User: The target is a bacterial retroviral-like aspartic protease: MGILVKQVVLRGDKGQVELDGMFDTGATYSVIRKDIAEQIATVIPLDEPITLRTAERGRQLTVTHRVVLTIWLNGYRLSDEFLVLEELSRPVLIGAATMQKWRIRLDMANEEVIVDPTATELWLL

The starting binder is a nanobody, numbered sequentially along its chain: QVQLQESGGGLVQAGGSLRLSCAASGSISSKAIITWYRQAPGKQREWVATMINEREIYYASSVEGRFTLSRDNAKNTVYLQMNSLKPEDTAVYYCNLIQGGGTYWGQGTQVTVSS

Computed backbone of the complex, before any changes:
Amino acid sequence: MGILVKQVVLRGDKGQVELDGMFDTGATYSVIRKDIAEQIATVIPLDEPITLRTAERGRQLTVTHRVVLTIWLNGYRLSDEFLVLEELSRPVLIGAATMQKWRIRLDMANEEVIVDPTATELWLL
Amino acid sequence: QVQLQESGGGLVQAGGSLRLSCAASGSISSKAIITWYRQAPGKQREWVATMINEREIYYASSVEGRFTLSRDNAKNTVYLQMNSLKPEDTAVYYCNLIQGGGTYWGQGTQVTVSS
Repeated sequence: MGILVKQVVLRGDKGQVELDGMFDTGATYSVIRKDIAEQIATVIPLDEPITLRTAERGRQLTVTHRVVLTIWLNGYRLSDEFLVLEELSRPVLIGAATMQKWRIRLDMANEEVIVDPTATELWLL
Repeated sequence: QVQLQESGGGLVQAGGSLRLSCAASGSISSKAIITWYRQAPGKQREWVATMINEREIYYASSVEGRFTLSRDNAKNTVYLQMNSLKPEDTAVYYCNLIQGGGTYWGQGTQVTVSS
């Protein structure tokens, strides 16, 4: 498991922000703090709440909303939904589901976040 | 509706300092996202620094340790203190404000760093 921090651009329908994105293979879903999400994107209610387990013993978080964001990373345009949390110590966390969707790897030895260039070749077959 | 005006640009020798100001025509929200960008001739616009909620500040690696972003709420003004300037810092600098569902841009101020 690994955590790397890399500068990203997050772009929603209302605006964009540039900041350090935390890439964490130990987190299932990508999450964003509510104060940022509300400023850059339309916040969308989930049809059913999602429960997240945390590393703290016996602690759970309930998520009721999401946003859809474009992620610019290393010159590549990526996208995913981000679950909205009111309290998050970091502004944004990019989780394993997003990294698998775009075949993003963490190179811990070189401290690099690597996007597979072929992952951005989109096909309709 | 908020109007933004940058000022404080000019010609400076390498190693020098400048302070850019971005004056807003109205109050800047405590929840605003404030961003400085720069654009050199023939180049794409480049991110410089972001402030979120008056306290979380992020810098591009090319300026970290040399530039400091701050704001003065009584004056409705945002500042970019630029120290240890290099010729590659030469650009037009723009401030950007996101608040209340709106996005606002200034017209820019020229910074020229001579060697």

Expert: All structures and binding effects here are computed rather than measured, and they may be mistaken.

User: The nanobody's T103, in CDR3, only grazes the target's K14. Does T103F make it a weaker binder?

Expert: Yes, it is predicted to be weaker. The variant has no reliable placement on the target, so there are no new contacts to read. A bulky ring may fit poorly at this edge of the interface.

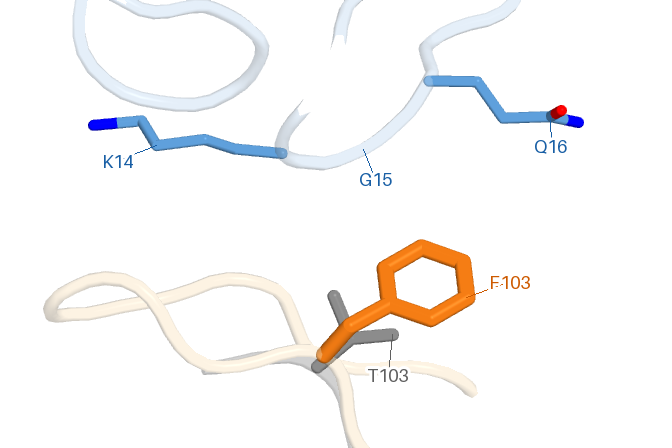
Close-up of T103F near the target's K14, G15 and Q16, with the old side chain gray, the new one orange and target residues blue. Throughout, dashed lines are the polar contacts of just the one model drawn; only those that persist from model to model count as bonds in the text.

User: T35, in CDR1, brushes the target's E18. How does T35V stack up against the parent sequence?

Expert: Roughly level in the predictions, so threonine stays. Valine makes no lasting target contact. The nanobody's W47 gains a hydrogen bond to the target's E18 backbone, while its K31 and N53 lose theirs to the target's Q39 and D35. The threonine hydroxyl seems to contribute little.

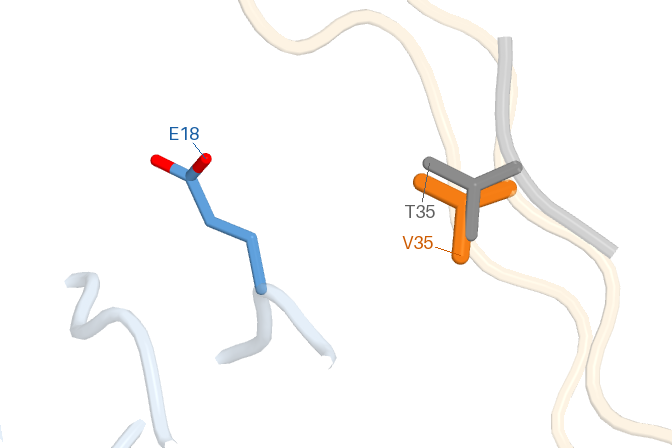
Close-up of T35V with the target's E18.

User: Y58, in CDR2, rests against the target's L19, D20 and P91. Is binding lower or higher after Y58W?

Expert: Predicted binding is much lower, and the complex cannot be modelled with confidence. Tryptophan keeps an aromatic face, but its double ring is probably too large for the space tyrosine occupies.

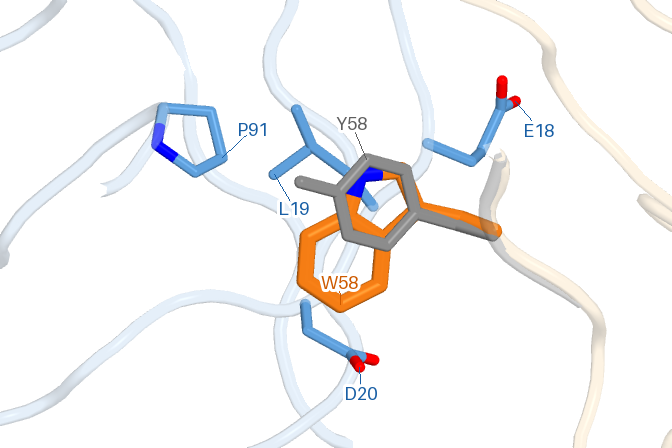
Y58W laid onto the parent's pose, with the target's E18, L19, D20 and P91.

User: Y58H puts histidine in place of that same tyrosine. For binding, is it an upgrade or a downgrade?

Expert: Neither; the predictions make it a sideways move, and tyrosine stays. Histidine still lies against the target's L19 and P91 but gives up D20, and the nanobody's W47 adds a hydrogen bond to the target's E18 backbone. A single flat ring appears sufficient to cover the leucine and proline.

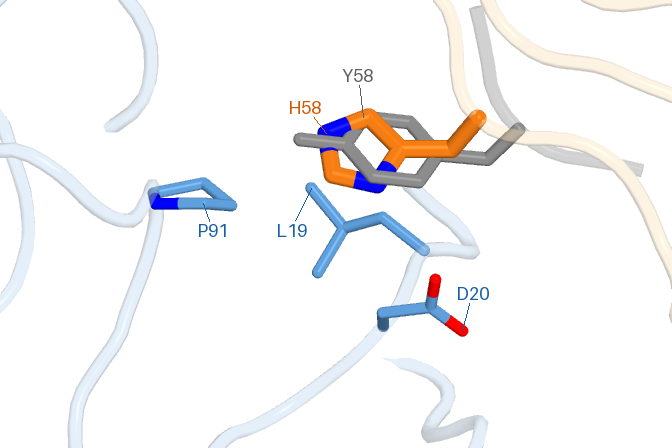
Close-up of Y58H with the target's L19, D20 and P91.

User: Rate Y58N, again replacing the tyrosine over the target's L19, D20 and P91: helps, hurts, or neutral?

Expert: It hurts predicted binding badly, leaving no dependable pose. Asparagine is small and polar, with little surface to offer those nonpolar side chains. Taken together, the variants here suggest a need for a ring of moderate size.

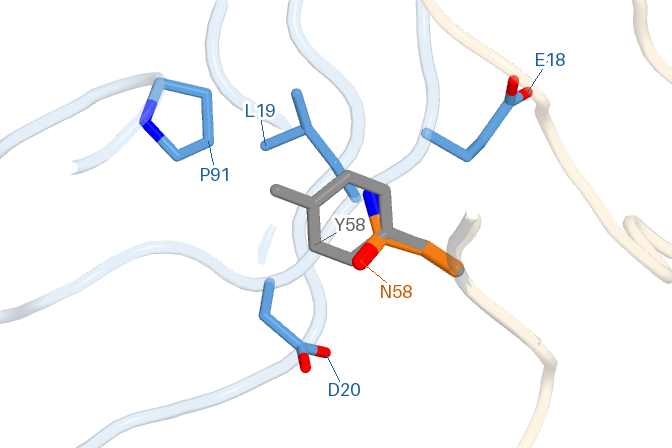
Y58N laid onto the parent's pose, with the target's E18, L19, D20 and P91.

User: T50, in CDR2, hydrogen-bonds to the backbone of the target's E18. Does T50I improve recognition?

Expert: No, predicted recognition worsens sharply, and the binding position becomes uncertain. Isoleucine has no hydroxyl to offer the target strand, and its extra bulk may also hold the two surfaces apart.

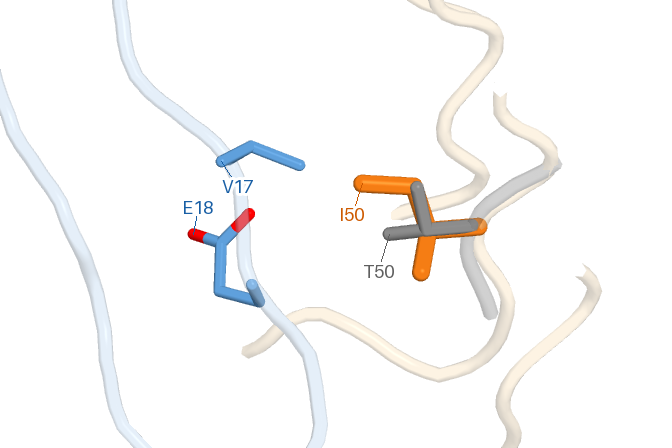
T50I laid onto the parent's pose, with the target's V17 and E18.

User: G102, in CDR3, has no consistent contact with the target. Does G102Q make the nanobody a weaker binder?

Expert: No, it is predicted to be a stronger one, and this variant becomes the parent sequence. Glutamine makes no consistent contact either, but the backbones of neighboring G100 and G101 now hydrogen-bond to the target's Q39. Replacing a flexible glycine may favor a loop shape that presents those backbone groups to the target helix.

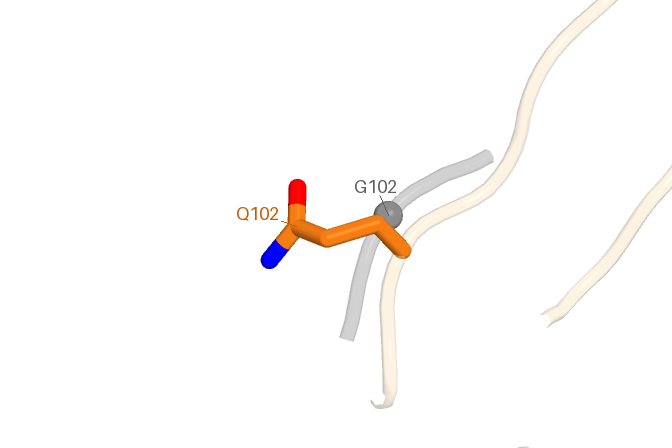
Close-up of G102Q, with no target residue near enough to be drawn.

User: N53, in CDR2, hydrogen-bonds to the target's D35. How does N53S stack up against the new parent sequence?

Expert: Ahead of it in the predictions, so N53S is carried forward alongside G102Q. Serine keeps the bond to D35. The nanobody's I52 gains contact with the target's V17, and its R55 settles against the target's R33, although both are positive. The shorter side chain may let CDR2 sit closer while still satisfying the aspartate.

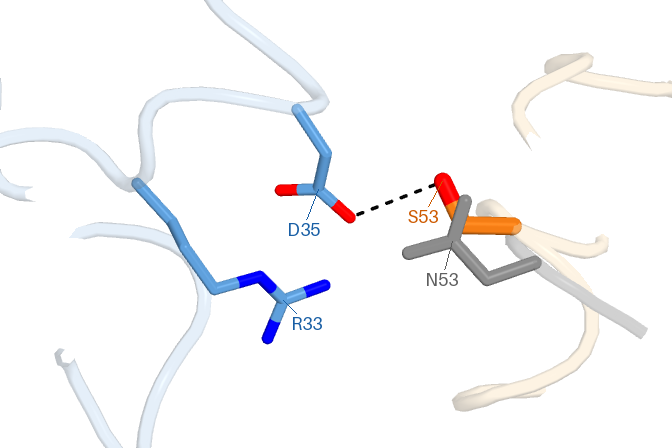
Close-up of N53S with the target's R33 and D35.

User: G101, in CDR3, now bonds to the target's Q39 through its backbone. Is binding lower or higher after G101F?

Expert: Far lower, as predicted, with no trustworthy arrangement of the complex. The loop may depend on a backbone shape that glycine adopts easily, or there may be no room for a side chain.

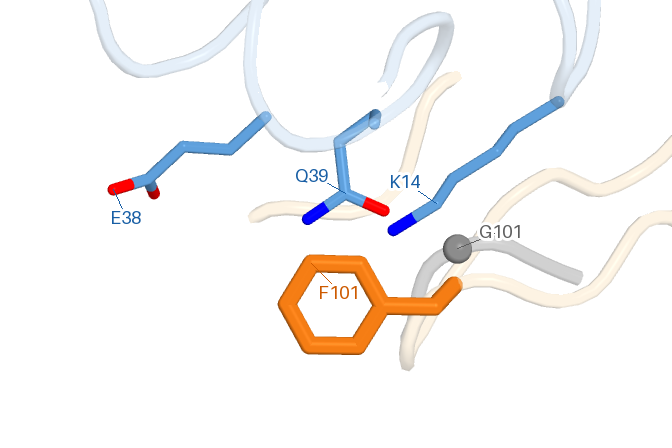
Close-up of G101F with the target's K14, E38 and Q39.

User: Q99, also in CDR3, lightly touches the target's Q39. Is Q99T an upgrade or a downgrade?

Expert: A predicted downgrade. Threonine touches Q39 just as lightly, but over in CDR2, I52 loses its packing with the target's V17 and R55 its packing with the target's R33. The local contact does not explain the result; a branched residue might reshape CDR3 and shift the whole nanobody.

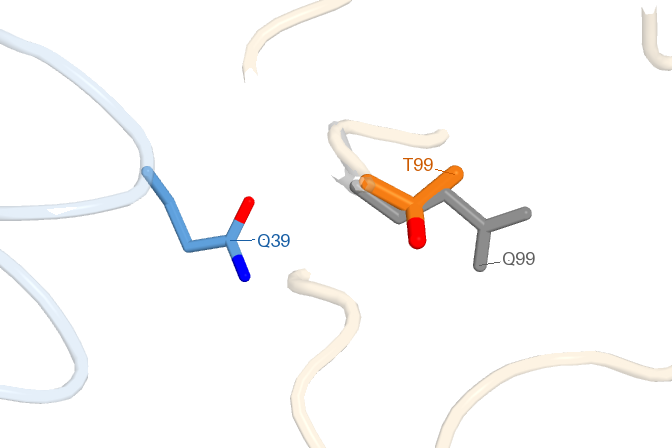
Close-up of Q99T with the target's Q39.

User: I52, in CDR2, nestles against the target's V17, L19 and I36. Does I52L help, hurt, or make no difference?

Expert: It is about neutral in the predictions, and isoleucine stays. Leucine keeps the target's L19 and I36 and trades V17 for P91. The nanobody's S53 loses its bond to the target's D35, and its Y37 stops packing against the target's E18, but its R55 no longer sits near the like-charged R33. This hydrophobic patch seems to accept either shape.

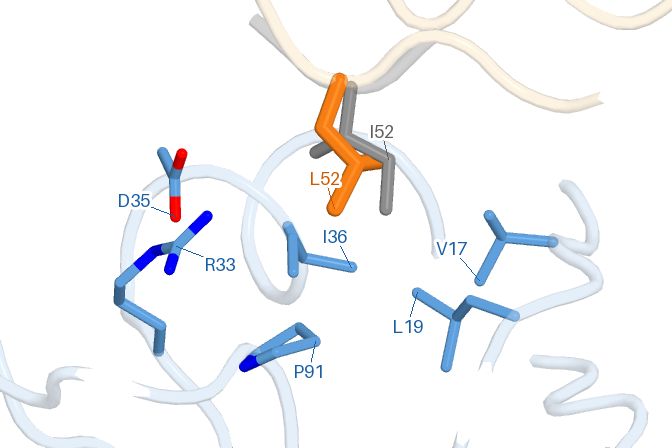
Close-up of I52L with the target's V17, L19, R33, D35, I36 and P91.

User: The nanobody's S53 hydrogen-bonds to the target's D35. Does S53K improve recognition?

Expert: No, recognition is predicted to be much worse. Lysine does form a salt bridge with D35, but it also brings a positive charge near the target's R33, and the nanobody's negative E56 ends up near D35. Its I52 loses the target's V17 and L19, and R55 stops packing on R33, although W47 picks up L19. Charge repulsion and disrupted packing probably outweigh the salt bridge.

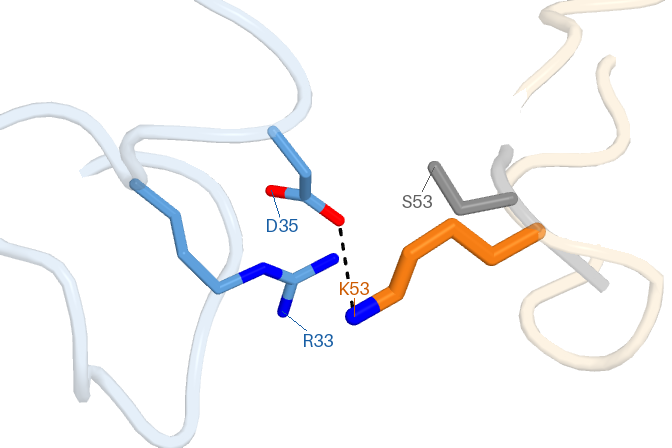
Close-up of S53K with the target's R33 and D35.

User: Back at the nanobody's I52, against the target's V17, L19 and I36, does I52D make a weaker binder?

Expert: Yes, a far weaker one by prediction, with no convincing pose. Aspartate would place a charge among nonpolar side chains, where shedding its water is costly. That fits with leucine being tolerated here.

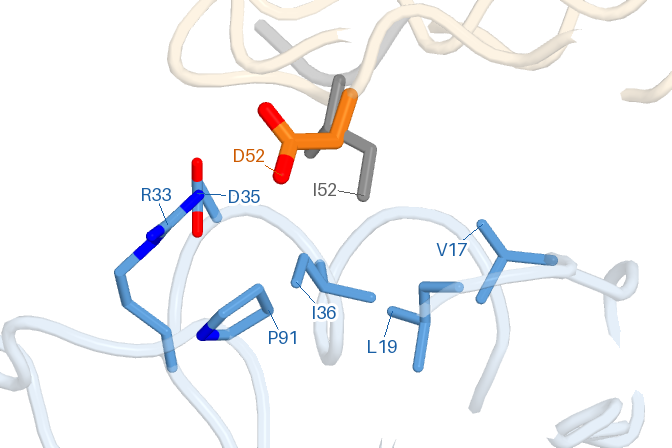
I52D laid onto the parent's pose, with the target's V17, L19, R33, D35, I36 and P91.

User: G101E replaces the CDR3 glycine whose backbone bonds to the target's Q39. How does it compare with the parent sequence?

Expert: It falls far behind in predicted binding, and its placement is unresolved. Glutamate and phenylalanine differ greatly in chemistry, so their shared outcome points toward the loss of glycine as the cause.

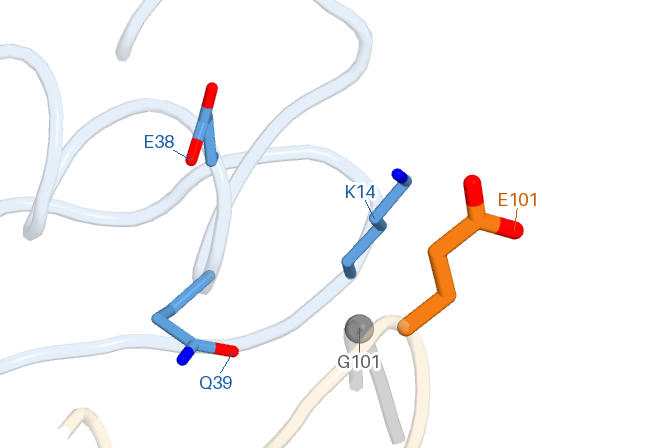
G101E laid onto the parent's pose, with the target's K14, E38 and Q39.

User: I98, in CDR3, leans on the target's Q39. Is binding lower or higher after I98L?

Expert: Predicted binding is higher, and I98L joins the parent sequence. Leucine keeps Q39 and also reaches the target's G15. The nanobody's G100 loses its backbone bond to Q39, and its R55 leaves the target's R33, removing both packing and a like-charge pairing. Leucine branches farther from the backbone than isoleucine, which may help it span the target's helix and strand.

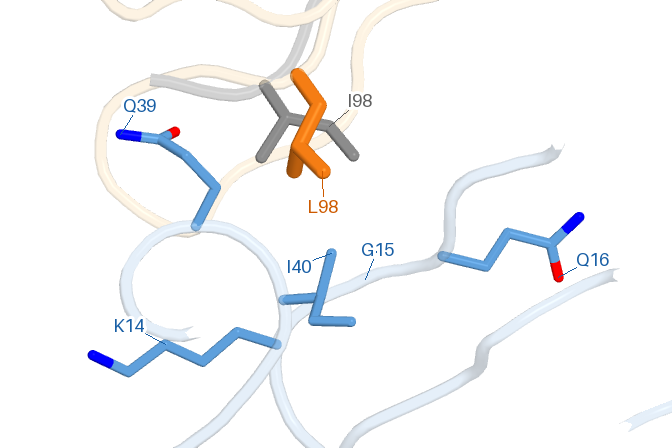
Close-up of I98L with the target's K14, G15, Q16, Q39 and I40.

User: In this parent sequence, the nanobody's G101 only skims the target's K14. Is G101S an upgrade or a downgrade?

Expert: A large predicted downgrade, with no well-defined complex. Even a small side chain is poorly tolerated, which suggests that glycine matters for the loop's shape more than for direct contact.

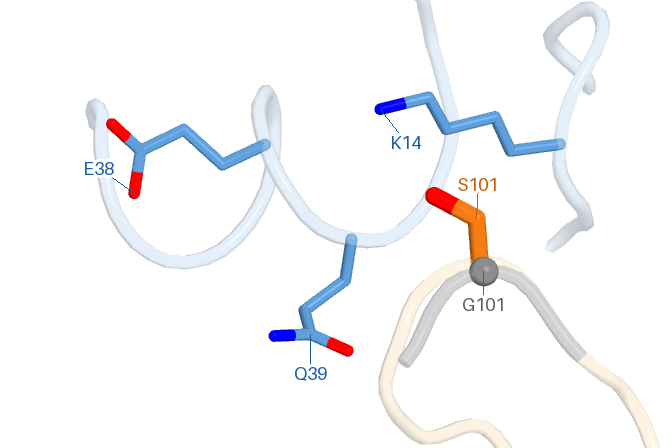
G101S laid onto the parent's pose, with the target's K14, E38 and Q39.

User: The nanobody's T103 still just grazes the target's K14. How would you rate T103N: helps, hurts, or neutral?

Expert: It hurts considerably in the predictions. Asparagine brushes the target's G15 and Q16 instead, and the nanobody's L98 loses its contact with G15. Its W47 gains a bond to the target's E18 backbone and its I52 reaches P91, evidently without compensating. Since phenylalanine also scores worse here, threonine may be supporting the shape of CDR3.

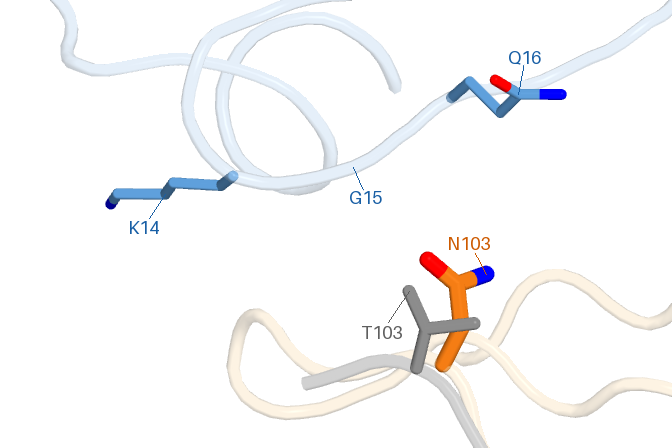
Close-up of T103N with the target's K14, G15 and Q16.

User: T50R replaces the CDR2 threonine that bonds to the target's E18 backbone. Does it improve recognition?

Expert: No, predicted recognition deteriorates greatly, and no credible pose emerges. Arginine could in principle pair with a glutamate, but threonine's partner is the backbone. As with isoleucine, the likely trouble is added bulk and the loss of a well-placed hydroxyl.

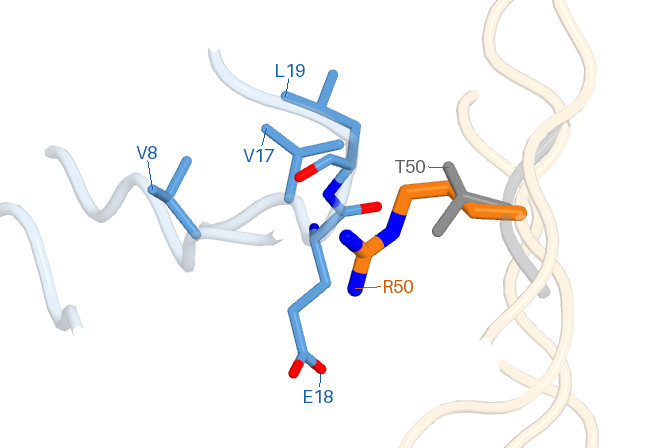
T50R laid onto the parent's pose, with the target's V8, V17, E18 and L19.

User: Which design comes out best overall?

Expert: The N53S/I98L/G102Q variant, which has a confidently modelled interface and is predicted to bind far better than the starting nanobody.

Its sequence is: QVQLQESGGGLVQAGGSLRLSCAASGSISSKAIITWYRQAPGKQREWVATMISEREIYYASSVEGRFTLSRDNAKNTVYLQMNSLKPEDTAVYYCNLLQGGQTYWGQGTQVTVSS

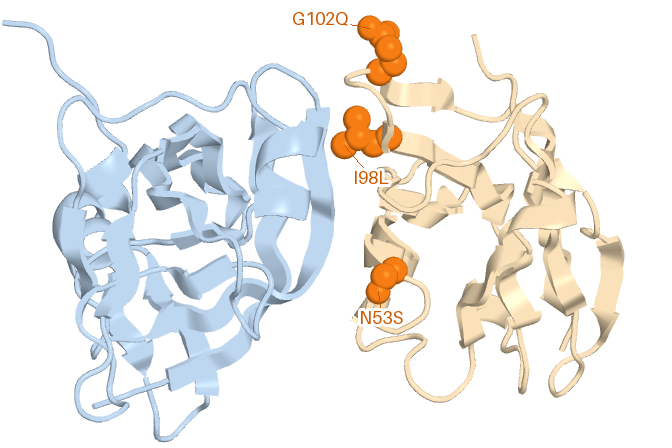
The whole final complex, with the target pale blue, the nanobody pale orange and the side chains that differ from the start as orange spheres.

User: What does this target want from a binder?

Expert: The predictions favor a close fit along the target's strand from G15 to D20 and the helix bearing I36 and Q39. The nanobody's Y37 and T50 hydrogen-bond to the target's E18, with T50 apparently needing to stay small and polar. Its W47 covers the target's Q7, E18 and L19, its I33 meets V17 and Q39, and its E56 forms a salt bridge with R33. Y37, W47, I33 and E56 are never varied, so their importance is inferred from contacts alone.

On the nanobody, position 52 favors isoleucine or leucine against the target's L19 and I36, and position 58 a single ring, tyrosine or histidine, over L19 and P91. Position 98 favors leucine, reaching the target's G15 and Q39. Serine is preferred at 53 and glutamine at 102, probably for their effect on the loops, as neither is a prominent contact in the final model.

The predictions disfavor larger residues at 50, aspartate at 52, lysine at 53 near the target's mixed charges, and tryptophan or asparagine at 58. They also favor leaving the nanobody's Q99, G101 and T103 alone: these hardly touch the target, yet every replacement tried lowers predicted binding.